# Reading mutations in a nanobody against a MoaD/ThiS family protein

The target is a MoaD/ThiS family protein.

Target sequence: MKVKARFVGSLRTLSGKEVLNLELQKPLSLLEVMKKIAKDRPKLRQSFAVLQPRKSRTAMLILVNGREVSVLNGLETTIKNGDEVVFVPVLHGG

Starting nanobody, numbered sequentially rather than by an antibody scheme: EVQLVESGGGLVQAGGSLRLSCVASGISSRIYVYAWYRQPPGNERDWVATIVEDLPRYADSVKGRFTVSRDNAKNTLYLQMNSLEPEDTATYYCWDIINKIWGQGTLVTVSS

Structure prediction before any mutation:
């Protein structure tokens, strides 16, 4: 099954591409997808605060098919075939 | 403080078109992330469309009929609604996803 991960703003540099096309064996949670993306991308992993052992250093919005994950199931949101996940950095004023 | 004001709602016959506007004041982010939602009478609020920068996404029920756009000079988000159906009758809200701010809504009524 195929999933797109899109990175906005400064996250494009950390991911190396604006869009990553992922091939998954089965539906995964958003958290599992983020772990998969971050496996070979250490700079991006640092921006994924949920993957850090203790502290969040970066605020981020995550959208699945245009809907922000807080109105879905958060990190437990199931990612399925054809889904697009968008990562948006959220910075303080400016 | 961000404030959103929707306008452009009204009564229109099925098959007609209408353009909604959402004017944003008090810009607090350089990244443009907005959505349109609608609440049909007696029902819950449903997602219609989201725009991240210039990249729109649409609910299946409105794809091909609705178009989201923006005018950066006016800090305005638009929803162009074509081929309207009675099922599109609702109060339409714009939503600033980053700041979590709703507008007050604009009523669209589509008659058969």
């Amino acid at each position: 099954m195929k999933v797109k991960a899109r990175f906005v703003g400064s996250l494009r540099t950390l991911s190396g591409k604006e869009v990553l096309n992922l091939e998954l064996q089965k539906p995964l949670s958003l958290l599992e997808v983020m772990k998969k993306i971050a496996k070979d991308r250490p700079k991006l992993r640092q921006s994924f605060a949920v993957l850090q052992p203790r502290k969040s250093r970066t605020a981020m919005l995550i959208l699945v098919n245009g809907r922000e994950v807080s109105v879905l199931n958060g990190l437990e949101t199931t990612i399925k075939n054809g889904d697009e996940v968008v990562f948006v950095p959220v910075l303080h004023g400016g | 403080e961000v404030q959103l004001v929707e306008s452009g709602g009204g009564l229109v016959q099925a098959g007609g078109s209408l353009r909604l506007s959402c004017v944003a004041s008090g810009i607090s982010s350089r990244i443009y992330v907005y959505a349109w939602y609608r609440q049909p009478p007696g029902n819950e609020r449903d997602w219609v469309a989201t725009i991240v920068e210039d990249l729109p996404r649409y609910a299946d029920s409105v794809k091909g009929r609705f178009t989201v756009s923006r005018d950066n000079a006016k800090n305005t988000l638009y929803l162009q609604m074509n081929s309207l159906e009675p099922e599109d009758t609702a109060t339409y809200y714009c939503w600033d996803i980053i700041n979590k701010i709703w507008g007050q809504g604009t009523l669209v009524t589509v008659s058969s």

All structures and outcomes here are computed predictions, untested by experiment.

## E53N and L55I

In the binder's CDR2, E53 rests against target V8, and L55 against target R6. In the model, do E53N and L55I tighten or loosen the complex?

Prediction: Neither; it is about unchanged, and the starting design remains the incumbent, the one to beat. N53 only grazes target V8, while I55 still meets R6. Neither original side chain appears essential.

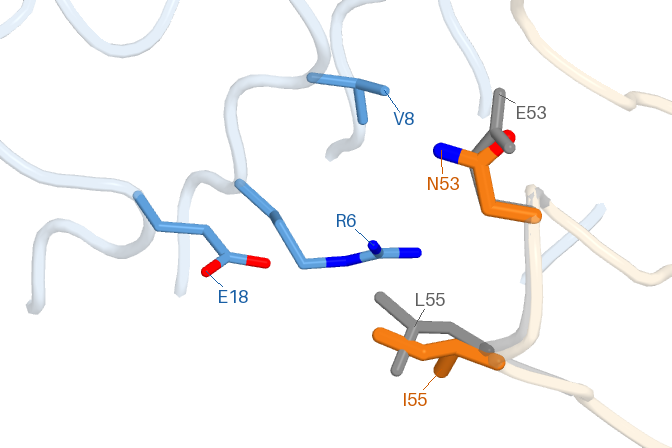
E53N and L55I near target R6, V8 and E18, with old side chains gray, new ones orange and target residues blue. Only one of the repeated predictions is pictured each time, with dashes for its possible hydrogen bonds; only those that persist from model to model count as bonds in the text.

## R57D and I97Y

R57 in CDR2 lies against target N65 and G66, hydrogen bonding to N65. I97 in CDR3 contacts target L63 and E68. Are R57D and I97Y likely to harm binding?

Prediction: Yes, likely very harmful. D57 bonds to the target's G66 backbone but brings negative charge close to its E84. Y97 meets target L61 and L63, while binder I98 loses L61. Charge repulsion and crowding by the ring could both contribute.

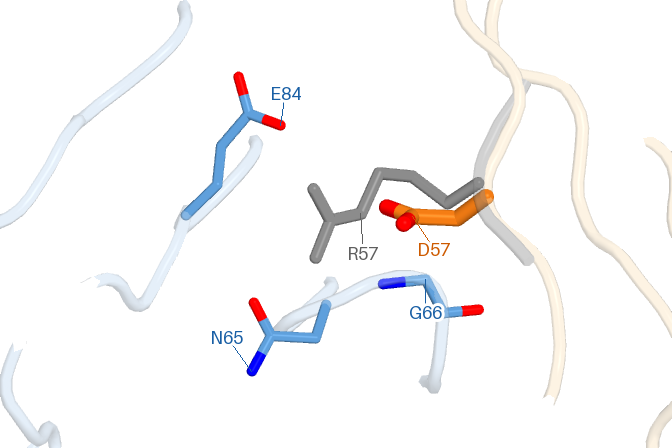
R57D beside target N65, G66 and E84.

## V33T and I98V

V33 in CDR1 brushes target L63 and V88, and I98 in CDR3 sits against target L61. Is the V33T/I98V design a stronger binder?

Prediction: No, it is expected to be weaker. T33 skims target L61 and V88, and V98 contacts target L61 and V90. A hydroxyl may be poorly satisfied on this hydrophobic patch, though the shorter valine could also matter.

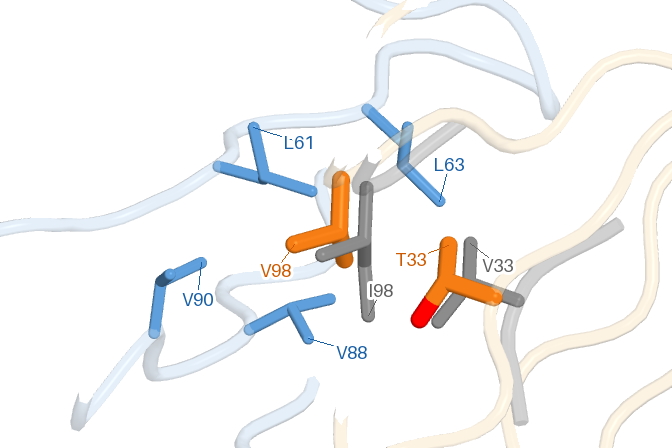
V33T and I98V with target L61, L63, V88 and V90.

## V52S and I97V

V52 in CDR2 lightly touches target V8, L63, V86 and V88, while I97 leans on target L63 and E68. What affinity change is expected from V52S and I97V?

Prediction: A large decrease. The binder cannot be placed reliably, so its new contacts are unknown. Both mutations remove hydrophobic surface, which may leave too little to cover the target's strands.

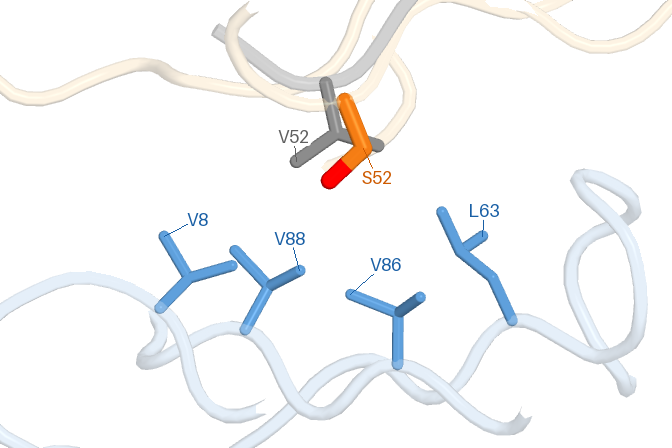
V52S with target V8, L63, V86 and V88.

## T50I and R57K

T50 in CDR2 nestles against target G66 and hydrogen bonds to its backbone, while R57 bonds to neighbouring target N65. Is T50I with R57K an upgrade?

Prediction: No, a severe downgrade, with no dependable model of the complex. Isoleucine lacks threonine's hydroxyl, and lysine offers fewer hydrogen bond donors than arginine, so both bonds to this target loop may be at risk.

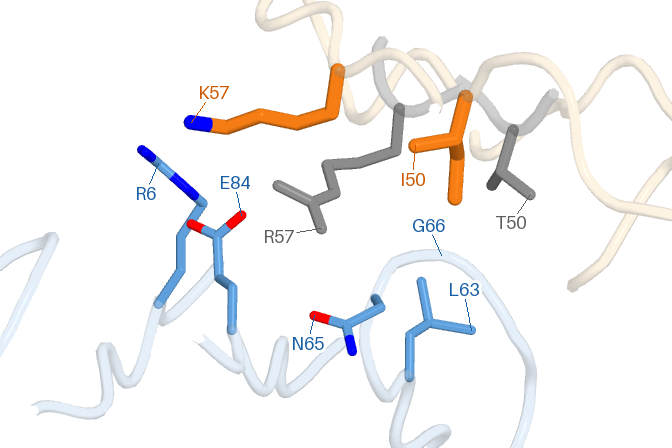
T50I and R57K with target R6, L63, N65, G66 and E84.

## T50I and L55F

The incumbent still has T50 bonded to target G66 and L55 against target R6. What do T50I and L55F do to binding?

Prediction: They greatly weaken modelled binding and leave the binder's position uncertain. Sharing T50I with the previous design casts suspicion on that mutation, although the bulkier F55 is not cleared.

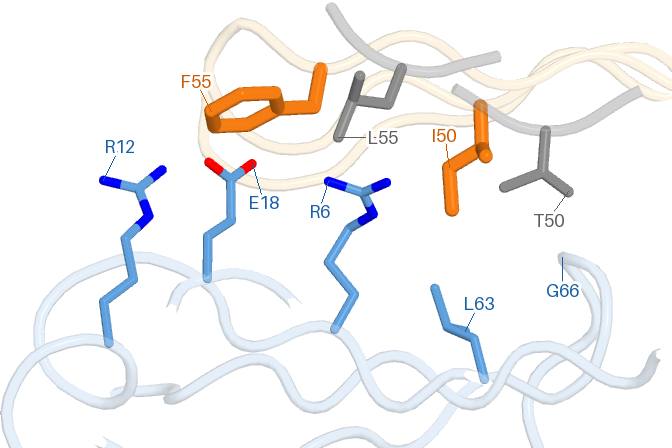
T50I and L55F with target R6, R12, E18, L63 and G66.

## R30K and T50L

R30 in CDR1 has no consistent target contact, whereas T50 holds the backbone of target G66. Do R30K and T50L tighten or loosen the modelled complex?

Prediction: They loosen it sharply, and no trustworthy arrangement emerges. R30K preserves charge at a position making no lasting contact, so the loss of the T50 hydroxyl and the added bulk of leucine are likelier causes.

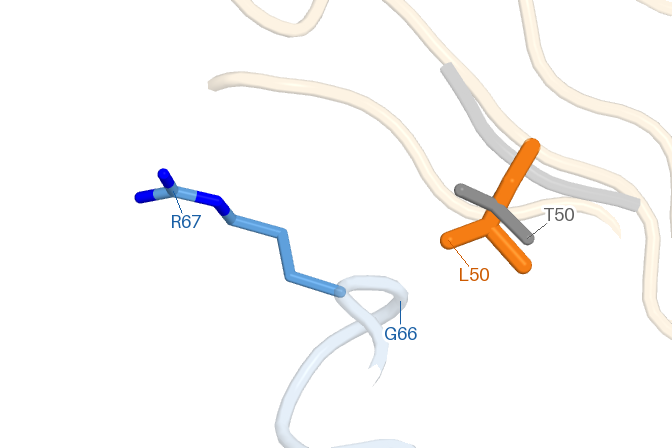
T50L overlaid on the earlier design's pose, near target G66 and R67.

## L55V and N99R

Binder L55 touches target R6, while N99 in CDR3 has no regular partner. Are L55V and N99R likely to harm binding?

Prediction: No, they are likely beneficial, and this design becomes the incumbent. V55 keeps target R6, and R99 still has no steady contact. Binder I98 trades target L61 for V90, and I97 leaves target E68. These contacts do not clearly explain the gain.

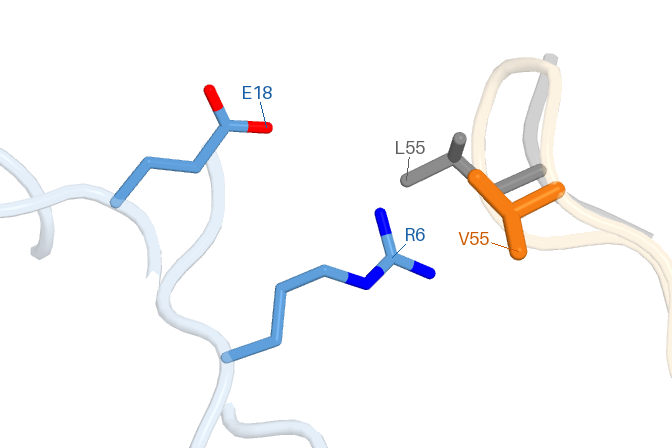
L55V near target R6 and E18.

## I31L and T50Y

In the new incumbent, I31 in CDR1 fits against target V8, V88 and P89, and T50 retains its bond to target G66. Is the I31L/T50Y design a stronger binder?

Prediction: No, it is computed to be far weaker and has no reliable placement. Tyrosine has a hydroxyl, but probably carries it too far out to replace threonine's. Reshaping position 31 may add to the cost.

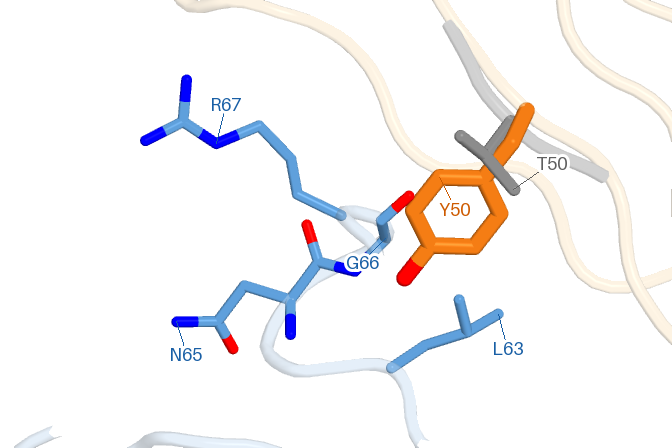
T50Y overlaid on the earlier design's pose, with target L63, N65, G66 and R67.

## V33A and I97A

Binder V33 now rests on target V88, and I97 on target L61. What affinity change is expected from V33A and I97A?

Prediction: A decrease. A33 only grazes target L61, and A97 meets target E68. The binder shifts and gains some contacts, but I31 loses target V8, V88 and P89, and R57 approaches the similarly charged target R6. The larger side chains may have been propping the binder in position.

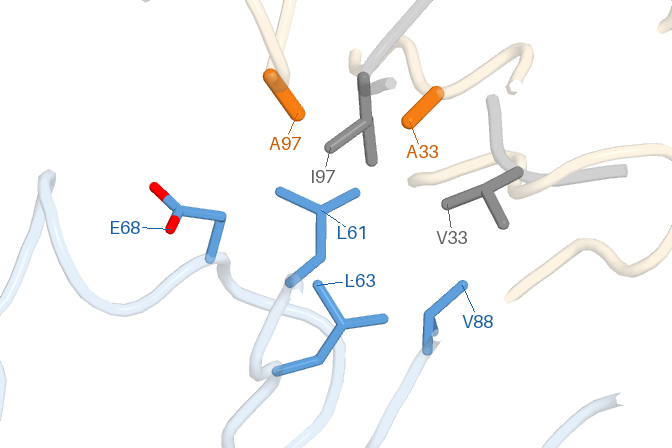
V33A and I97A with target L61, L63, E68 and V88.

## I31P and T50R

Binder I31 covers target V8, V88 and P89, while T50 bonds to target G66. Is I31P with T50R an upgrade?

Prediction: No, a downgrade. The binder docks differently, with P31 on target L63. R50 touches target L61, forms a salt bridge with E68 and bonds to the G94 backbone. These new interactions apparently do not repay the loss of the earlier fit.

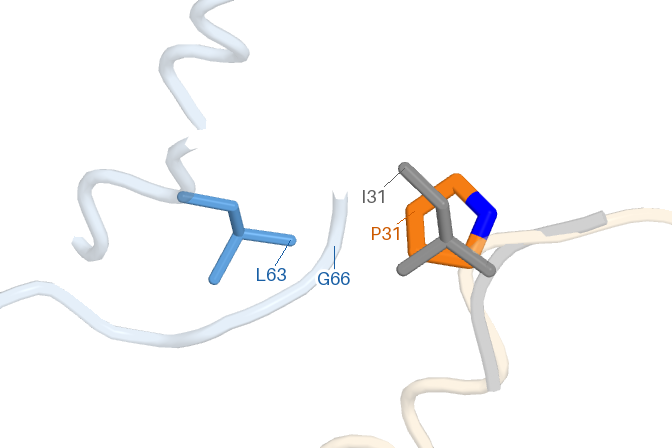
I31P near target L63 and G66, with the old binder overlaid on the new pose.

## I97L and K100R

In CDR3, I97 contacts target L61, and K100 forms a salt bridge with target E68. What do I97L and K100R do to binding?

Prediction: They strengthen modelled binding, and both join L55V and N99R in the incumbent. L97 and R100 keep the same partners. Leucine's branching may fit better, or arginine's broad charged group may engage the carboxylate better; this design cannot separate the two.

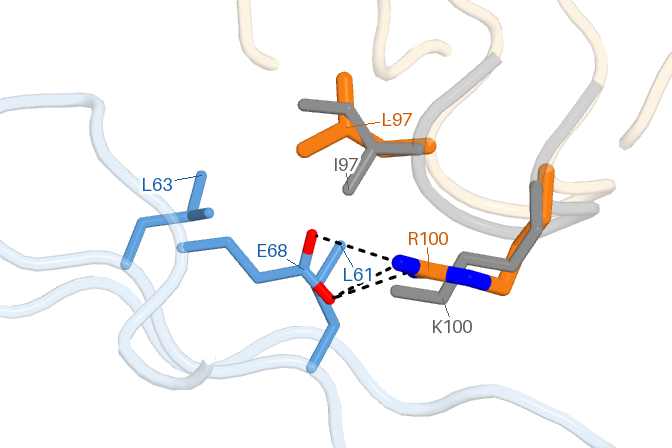
I97L and K100R with target L61, L63 and E68.

## V33P and L97F

Binder V33 sits against target V88, and L97 against target L61. In the model, do V33P and L97F tighten or loosen the complex?

Prediction: They loosen it. P33 contacts target L61 and V88, F97 reaches target L61, L63 and E68, and binder E53 gains a salt bridge with target R12. Yet I31 loses target V88 and P89, and V52 loses target V86. The gains seem to cost more valuable hydrophobic packing.

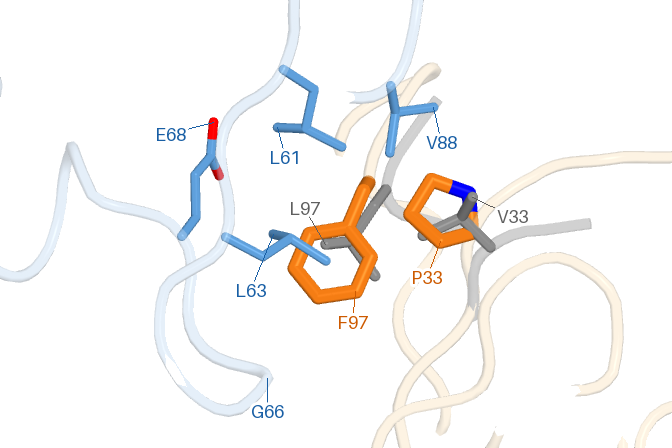
V33P and L97F with target L61, L63, G66, E68 and V88.

## V33H and R100H

Binder V33 touches target V88, while R100 pairs with target E68. Are V33H and R100H likely to harm binding?

Prediction: Yes, likely severely. H33 meets target L61 and V88, and H100 makes a hydrogen bond in place of the salt bridge. The binder shifts, lifting I31 off its patch and bringing R57 near target R6. Bulk at 33 and the mostly neutral histidine at 100 are both plausible causes.

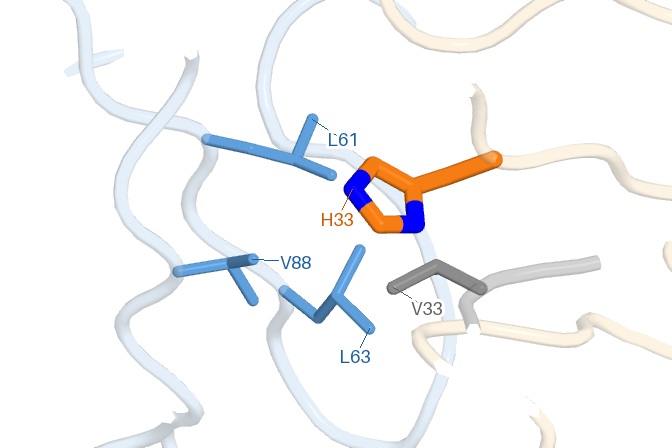
V33H with target L61, L63 and V88.

## R57Y and I98L

In the incumbent, R57 lies along target N65 and G66, and I98 only brushes target L61, V88 and V90. Is the R57Y/I98L design a stronger binder?

Prediction: Yes, it is expected to be stronger, and it becomes the incumbent. Y57 keeps the loop contacts and also touches and hydrogen bonds to target E84. L98 settles on target L61, L97 adds target L63 and E68, and binder W95 bonds to E68, although V52 loses target V86. Either mutation, or both, could account for the gain.

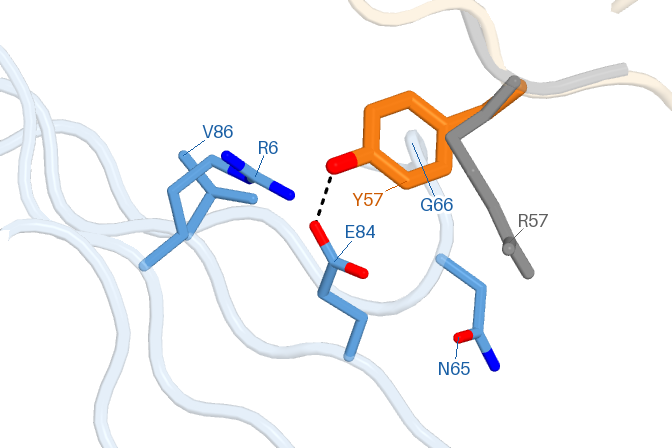
R57Y with target R6, N65, G66, E84 and V86.

## V52P and Y57L

Binder V52 skims target V8, L63 and V86, while Y57 spans target N65, G66 and E84. What affinity change is expected from V52P and Y57L?

Prediction: A steep decrease, with no credible bound structure. Leucine cannot reproduce the hydrogen bond to target E84, and proline may distort CDR2.

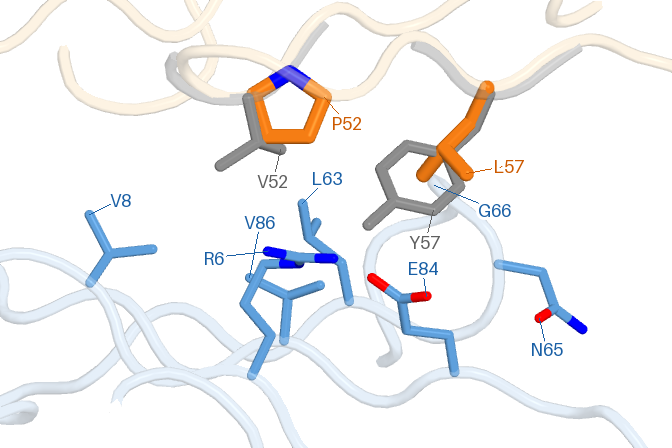
V52P and Y57L overlaid on the earlier design's pose, with target V8, L63, N65, G66, E84 and V86.

## E53D and L97G

Binder E53 rests on target V8, and L97 on target L61, L63 and E68. Is E53D with L97G an upgrade?

Prediction: No, a downgrade. D53 scarcely reaches target R6 and V8, and G97 just grazes target L61. Despite new contacts from binder V33 and Y57, W95 loses its bond to target E68 and L98 loses target L61. This suggests that L97 helps position its CDR3 neighbours.

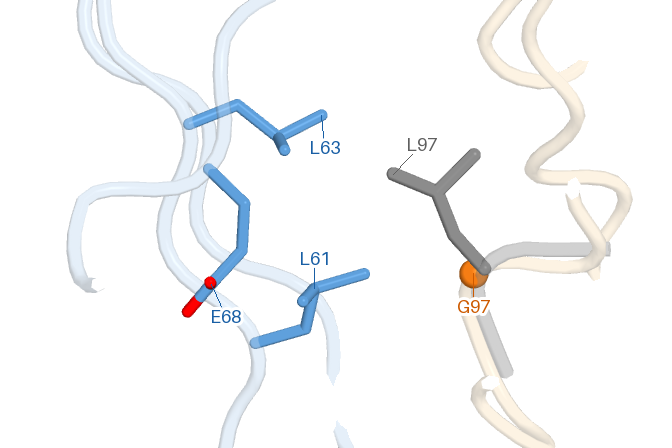
L97G with target L61, L63 and E68.

## V55A and R100F

Binder V55 now only lightly touches target R6 and E84, while R100 keeps its salt bridge to target E68. What do V55A and R100F do to binding?

Prediction: They weaken modelled binding. A55 contacts target R6 and V52 regains target V86, but F100 hardly meets target E68, and W95 loses its bond there. Depriving that carboxylate of both partners is the likeliest cause.

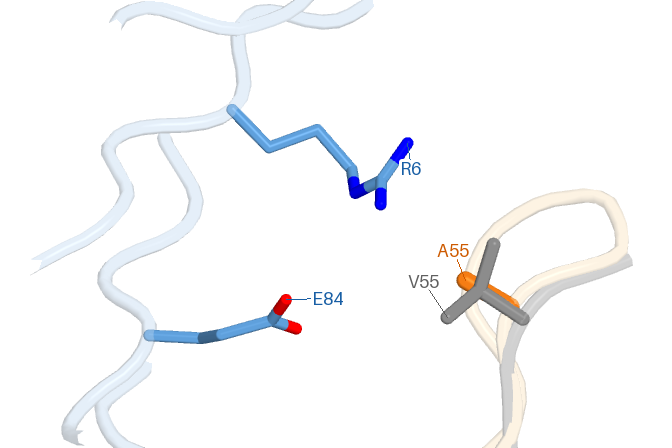
V55A near target R6 and E84.

## T50L and E53R

Binder T50 bonds to the backbone of target G66, and E53 leans on target V8. Do T50L and E53R tighten or loosen the modelled complex?

Prediction: They loosen it greatly, leaving no reliable contacts to inspect. The result matches the earlier T50L design and again points to the threonine, though E53R may contribute.

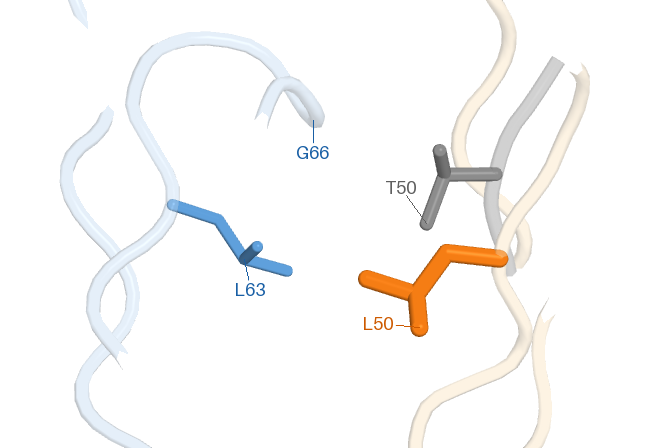
T50L with target L63 and G66.

## What this target wants from a binder

The best design carries L55V, R57Y, I97L, I98L, N99R and K100R, and is predicted to bind far better than the start, with a confidently modelled interface.

Final sequence: EVQLVESGGGLVQAGGSLRLSCVASGISSRIYVYAWYRQPPGNERDWVATIVEDVPYYADSVKGRFTVSRDNAKNTLYLQMNSLEPEDTATYYCWDLLRRIWGQGTLVTVSS

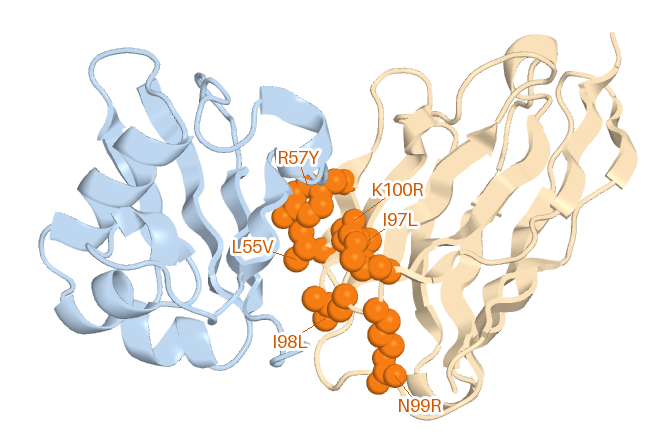
The final complex, with the target pale blue, the binder pale orange and side chains that differ from the start as orange spheres.

The predictions favor medium-sized aliphatic side chains over the target's hydrophobic face: binder I31 on target V8, V88 and P89, V33 on target V88, L97 on target L61 and L63, and L98 on target L61. Around this patch they favor well-placed polar groups. Binder T50 bonds to the target's G66 backbone, with framework W47 covering target G66 and R67. Binder Y57 bonds to target E84, and binder W95 and R100 share target E68. Binder positions 53 and 55 appear more tolerant of modest changes.

Because mutations come in pairs, preferences at single positions remain inferences. The most consistent is to keep T50, since every design replacing it fares worse. The predictions also disfavor negative charge at binder position 57, loss of positive charge at 100, serine or proline at 52, replacements for V33, and smaller or aromatic residues at 97. Added contacts do not pay off in any design that pulls I31 away from its patch.